The site considered here, on toluene-4-monooxygenase system protein C, mixes acidic side chains with aromatic and aliphatic ones. A binder has to cover the nonpolar groups while compensating the carboxylates for any water it displaces.

Target sequence: MSDDSSVTWRQVATLDDLWEGDFLGVEVEGEEVIVVHLPGGELRCFQGMCPHQEILLADGKVDFEAGTITCSAHEWEFSMDDGRGLNPRDCRLFRYEVKKDGETILVGVPQDGRLRRLRHKTEQDA

The starting design, a 77-residue minibinder: DIRKIKSYEGLAEALRKVRRAVKPKAKNDPYMRDIINEIRKNMRRFKRSKEGSKINKFYRALAIKKLILLKKLQYSQ

Here is the predicted structure of the unmutated complex.
Amino acid sequence: MSDDSSVTWRQVATLDDLWEGDFLGVEVEGEEVIVVHLPGGELRCFQGMCPHQEILLADGKVDFEAGTITCSAHEWEFSMDDGRGLNPRDCRLFRYEVKKDGETILVGVPQDGRLRRLRHKTEQDA
Amino acid sequence: DIRKIKSYEGLAEALRKVRRAVKPKAKNDPYMRDIINEIRKNMRRFKRSKEGSKINKFYRALAIKKLILLKKLQYSQ
């Protein structure tokens, strides 16, 4: 739920670092994220670690035509639009706020203690 | 000299410079884009591995080799 929209904005790249149709895996405040720069200029940012296993999504396949991010290990697929699981459908990626500020790309890191790395079973087993 | 880079920050700066140099060709070239992605992948693995270990040095070496390749591709203009 909303927690007053309290985030810390962290620079992760510049627009020169991340052309349209590119993606970037980086660490932000101790967690891996994946940033995608969609054709048309929109940005998306999600947890960068697969909810199944400790595999970086940036090491997998990012398909801008299909709009999917696919983990390299077991080929779990996620929507590039909102991070929802497509295969399997009972998981999702945490979605970060992301914006441009001039030439910089900023990711909004929540400061309310929310889990930023969702796991397929960890959400239920914690 | 790209071959002498030892740090993540040095690799990042080298990648920025080479990307700027190849940008006119690389923006719309899937092959060059894949090379950039491979450099970034090896840099991530370099950063995440134990400093000074064999695998750490291996990922640095792979990133350097791909940077040199990318730099050479600008000459095919």

All structures and changes in binding described here are computational predictions, not experimental observations. Each variant is made from, and compared with, the working design, meaning the best so far. Changes are always to the binder.

## Arg20Asp and Ile36Ala

Arg20, in the binder's first helix, forms a salt bridge with target Asp16, while Ile36, in the second, rests against target Trp19. Changing both is predicted to impair binding severely, and no reliable complex emerges. Charge repulsion and reduced cover for the indole ring are both plausible causes.

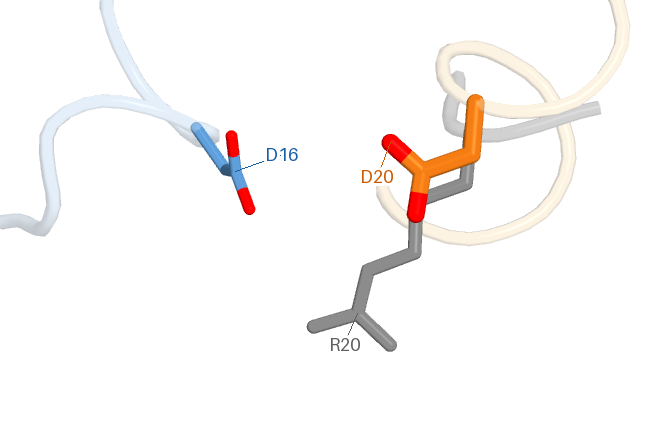
Arg20Asp beside target Asp16, with the old side chain gray, the new one orange and the target blue. In every panel, a dashed line is a polar contact in that particular model; the text follows the consensus of the predictions, so the two can differ.

## Arg19Asn and Lys23Leu

Binder Arg19 hydrogen-bonds to the target backbone at Asp16 and Asp17, lies against Asp17 and Trp19, and pairs with Asp22. Binder Lys23 pairs with target Asp16 and touches Trp19. Computed binding goes down. Both replacements still meet Trp19, but their salt bridges and the bond to the Asp17 backbone disappear, probably outweighing contacts gained nearby.

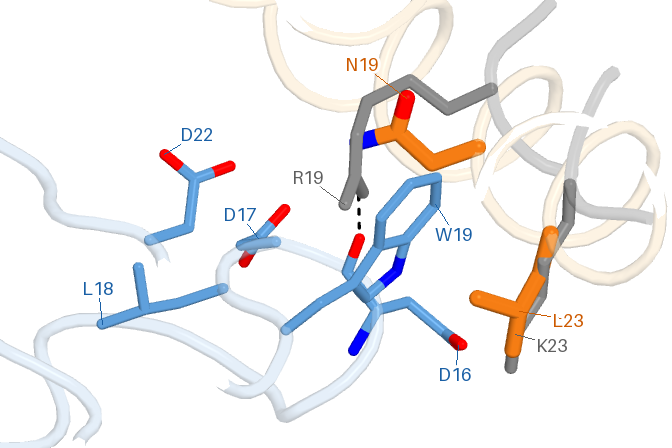
Arg19Asn and Lys23Leu near target Asp16, Asp17, Trp19 and Asp22.

## Arg33Asn and Lys41Tyr

Binder Arg33 touches target Trp19, pairs with Asp22 and bonds to the backbone of Glu20 and Gly21. Binder Lys41 leans on target Asp59. This variant is expected to be a much weaker binder, with no dependable placement. A short, neutral asparagine probably cannot span the arginine's partners, though the tyrosine may also contribute.

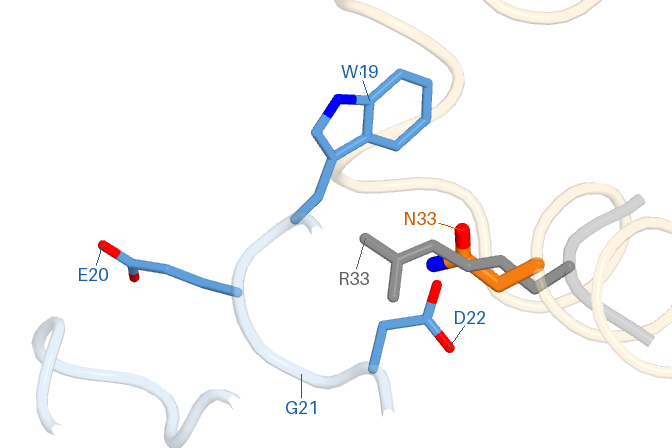
Arg33Asn with target Trp19, Glu20, Gly21 and Asp22.

## Lys27Ile and Lys41His

The binder's Lys27 lies against target Trp19, and its Lys41 against target Asp59. Replacing them is predicted to impair binding. Histidine keeps the Asp59 contact, but isoleucine only grazes the indole. Looser packing or less positive charge near an acidic surface could be responsible.

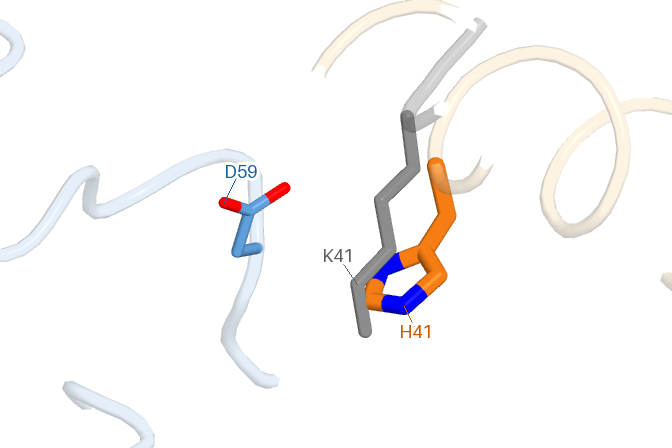
Lys41His next to target Asp59.

## Lys41Glu and Arg44Ser

Binder Lys41 touches target Asp59, and binder Arg44 forms a salt bridge with that same residue while bonding to the backbone of target Ala58. Computed binding goes down sharply, leaving no well-defined complex. A likely reason is that Asp59 loses its positive partner and gains a negative neighbor.

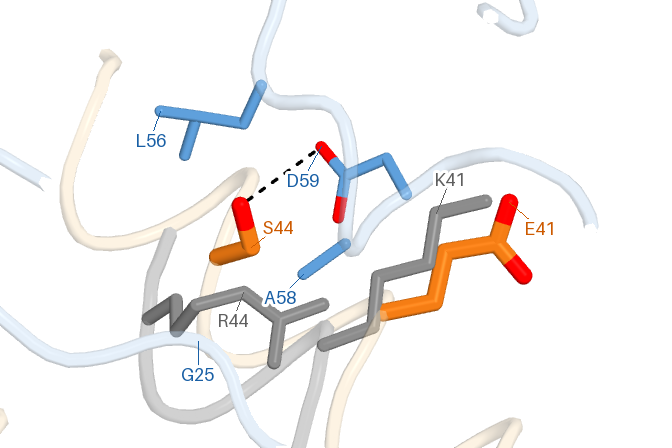
Lys41Glu and Arg44Ser with target Gly25, Leu56, Ala58 and Asp59.

## Ala26Ile and Arg48Asn

Binder Ala26 sits against target Trp19, while binder Arg48 pairs with target Glu32 and covers Leu56. A far weaker binder is expected. Isoleucine still contacts Trp19, but asparagine loses the salt bridge and scarcely reaches Leu56. The bridge from binder Arg19 to target Asp22 also disappears. These losses may explain the decline, though neither change is tested alone.

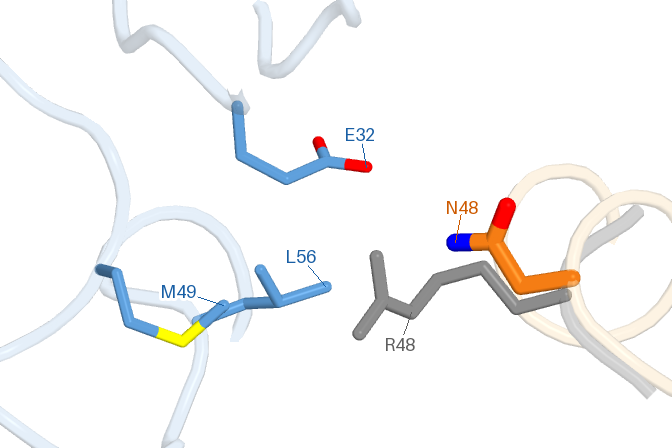
Arg48Asn near target Glu32, Met49 and Leu56.

## Glu13Ile and Arg19Met

Binder Glu13 has no persistent target contact, whereas binder Arg19 engages target Asp16, Asp17, Trp19 and Asp22. The pair is predicted to improve binding, and both changes enter the working design.

Methionine gives up the arginine's polar bonds but stays against Asp17 and Trp19. Target Asp22 now takes a hydrogen bond from binder Asn37 and a salt bridge from binder Arg40, which also bonds to the backbone of target Phe23. A flexible, nonpolar chain may suit the indole while other residues satisfy the carboxylate. Removing the negative charge of Glu13 could also help.

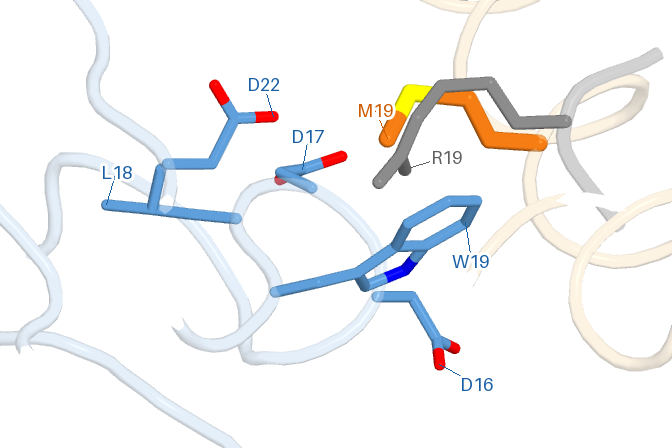
Arg19Met among target Asp16, Asp17, Trp19 and Asp22.

## Arg33Met and Ile36Pro

Binder Arg33 holds target Asp22 and the backbone of Glu20 and Gly21, and binder Ile36 contacts target Trp19. Computed binding goes down steeply, and the binder has no clear position. Methionine cannot reproduce those polar bonds, and proline probably distorts the second helix.

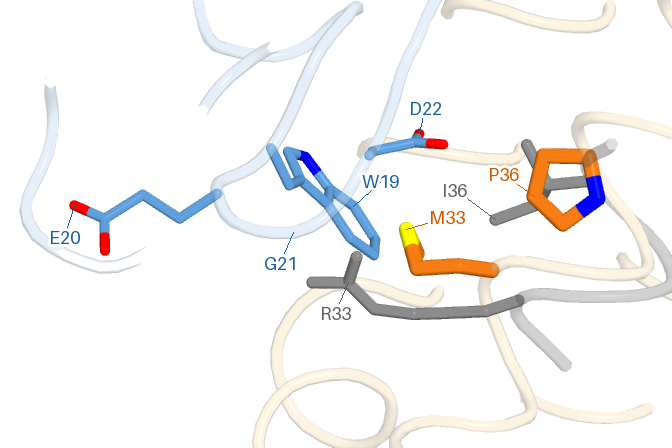
Arg33Met and Ile36Pro beside target Trp19 through Asp22.

## Arg40Tyr and Arg44Phe

Binder Arg40 pairs with target Asp22, touches Leu24 and bonds to the backbone of Asp17 and Phe23. Binder Arg44 engages target Gly25, Ala58 and Asp59. The aromatic replacements are predicted to impair binding greatly, and no trustworthy complex results. Rigid, neutral rings probably cannot replace guanidinium groups that serve both carboxylates and backbone carbonyls.

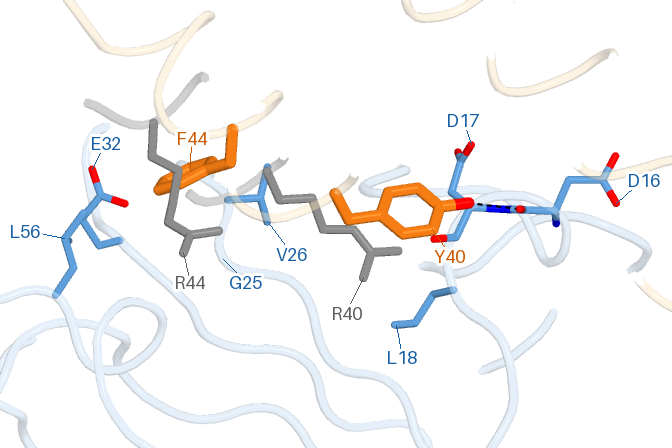
Arg40Tyr and Arg44Phe with target residues including Asp17, Gly25 and Leu56.

## Asn37Gln and Lys47Arg

Binder Asn37 hydrogen-bonds to target Asp22 and touches Phe23, while binder Lys47 pairs with target Glu27. This variant is expected to be a stronger binder and becomes the working design.

Glutamine keeps the asparagine's contacts and adds a bond to the Phe23 backbone. Arginine pairs with target Glu32 instead and lies against Val26. Greater reach with similar chemistry may help at either position.

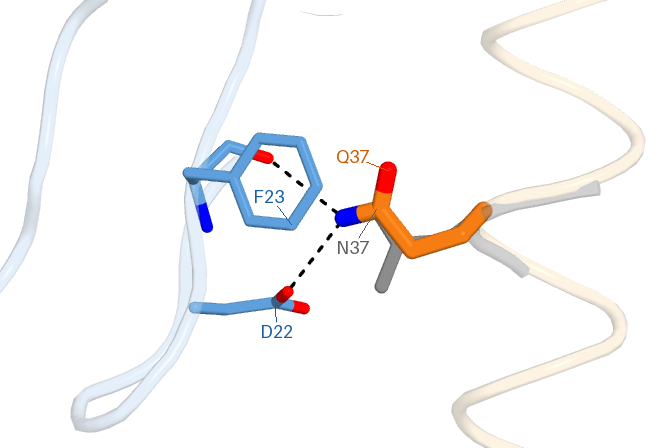
Asn37Gln with target Asp22 and Phe23.

## Arg16Asp and Gln37Trp

Binder Arg16 touches target Asp16 and pairs with Asp17, and binder Gln37 hydrogen-bonds to target Asp22 and Phe23. Computed binding goes down by a wide margin. The new aspartate sits near the like charge of Asp17, while tryptophan contacts target Phe23 and Asp59 without the glutamine's hydrogen bonds. A salt bridge gained between binder Lys23 and target Asp16 apparently cannot offset these costs.

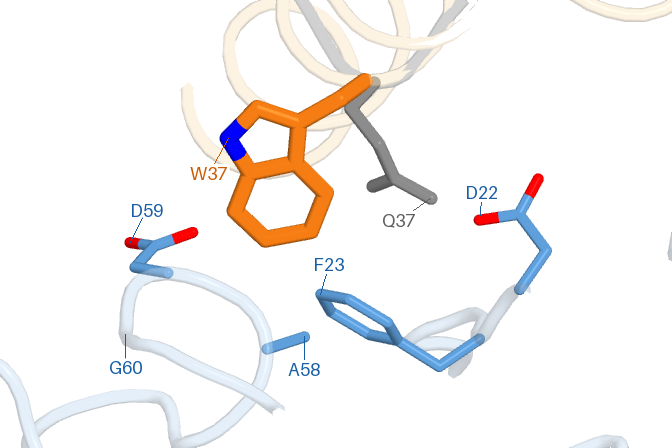
Gln37Trp near target Asp22, Phe23 and Asp59.

## Arg33Leu and Gln37Arg

Binder Arg33 spans target Trp19 through Asp22, and binder Gln37 bonds to target Asp22 and Phe23. Computed binding is essentially unchanged, so the working design stays. Leucine retains only the Trp19 contact, while the new arginine pairs with Asp22 and touches Phe23. The salt bridge seems able to move one helical turn, compensating for the loss at position 33.

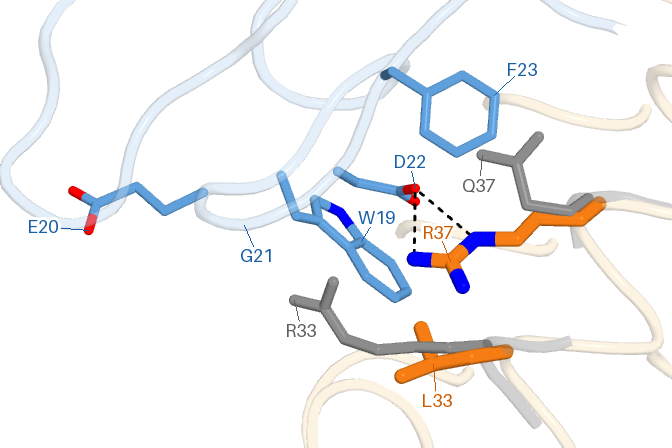
Arg33Leu and Gln37Arg along target Trp19 through Phe23.

## Met19Arg and Arg47Lys

Binder Met19 rests on target Asp17 and Trp19, and binder Arg47 meets target Val26 and Glu32. Restoring the original residues is predicted to impair binding. Arg19 regains its backbone bonds, but Lys47 finds no lasting partner, and binder Arg33 loses its bridge to target Asp22. Since binder Ile13 and Gln37 remain, at least one of Met19 and Arg47 appears to matter in its own right.

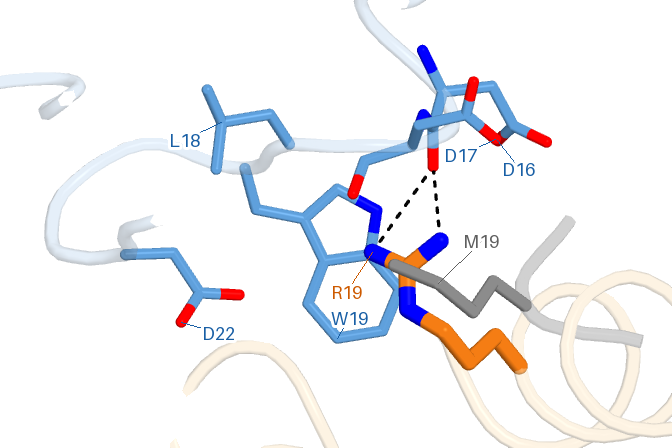
Met19Arg near target Asp16, Asp17, Trp19 and Asp22.

## Tyr8Phe and Val22Trp

Binder Tyr8 only brushes target Val26, as binder Val22 does target Trp19. The variant is expected to be a weaker binder. Neither new ring contacts the target consistently, and the loss of such faint contacts does not explain the result.

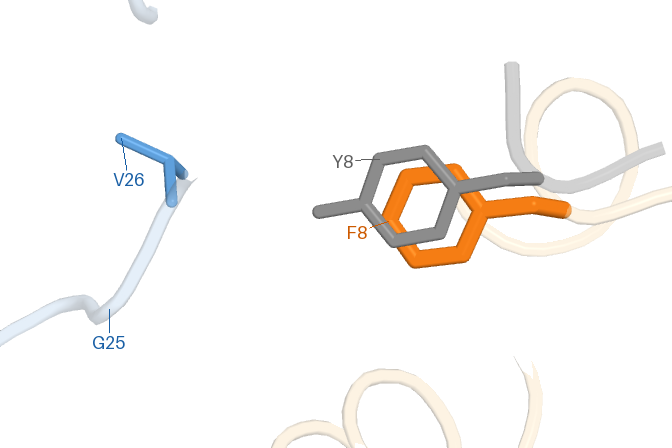
Tyr8Phe with target Gly25 and Val26.

## Tyr8Leu and Glu51Pro

Binder Tyr8 skims target Val26, while Glu51, in a binder loop, has no regular target partner. Computed binding stays about level, and neither change is kept. Neither replacement engages the target steadily, suggesting that these positions are peripheral.

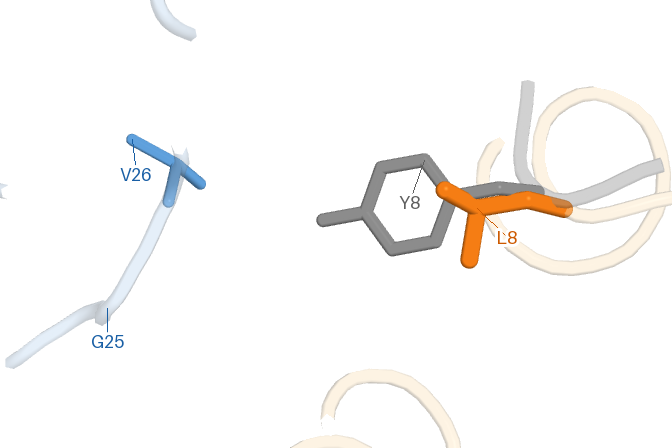
Tyr8Leu with target Gly25 and Val26.

## Arg20Tyr and Arg33Leu

Binder Arg20 pairs with target Asp16, and binder Arg33 engages target Trp19 through Asp22. Together the changes are predicted to impair binding. Tyrosine hardly reaches Asp16, and leucine keeps only Trp19. The lost salt bridges probably matter, especially without an arginine at binder position 37 to compensate.

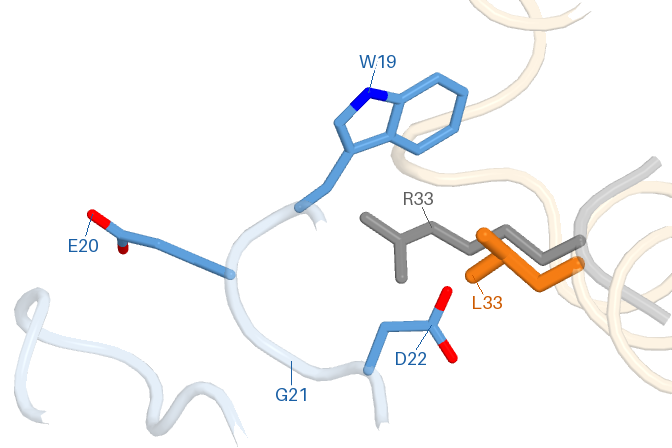
Arg33Leu beside target Trp19, Glu20, Gly21 and Asp22.

## The resulting design

The best design carries Glu13Ile, Arg19Met, Asn37Gln and Lys47Arg. It is expected to be a far stronger binder than the start, and its interface is predicted with confidence.

Final sequence: DIRKIKSYEGLAIALRKVMRAVKPKAKNDPYMRDIIQEIRKNMRRFRRSKEGSKINKFYRALAIKKLILLKKLQYSQ

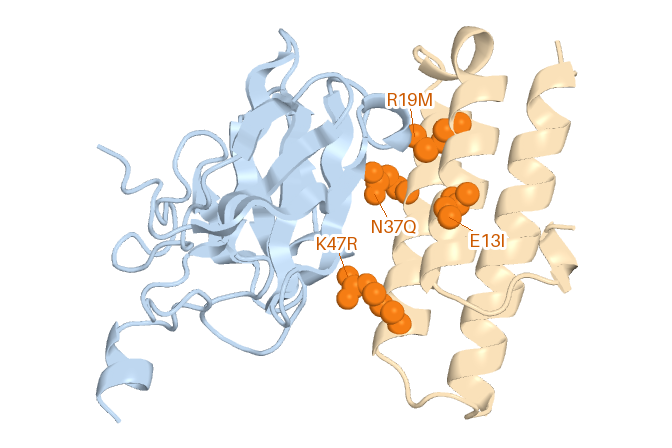
The whole final complex, with the target pale blue, the binder pale orange and side chains that differ from the start as orange spheres.

The predictions favor long, positive side chains facing the target's carboxylates. Binder arginines 16 and 20 meet target Asp17 and Asp16, arginines 33 and 40 meet Asp22, arginine 44 meets Asp59, and arginines 47 and 48 meet Glu32. Those at 33, 40 and 44 also bond to the target backbone. Binder position 37 suits a long hydrogen-bond donor, either glutamine or, with leucine at 33, arginine. Around target Trp19, the favored arrangement is nonpolar cover from binder Met19, Ala26, Ile36 and the hydrocarbon stem of Lys23.

The predictions disfavor acidic residues opposite target acids, short or aromatic replacements for the salt-bridging arginines, and alanine or proline at binder position 36. Because the changes come in pairs, each preference at a single position remains an inference.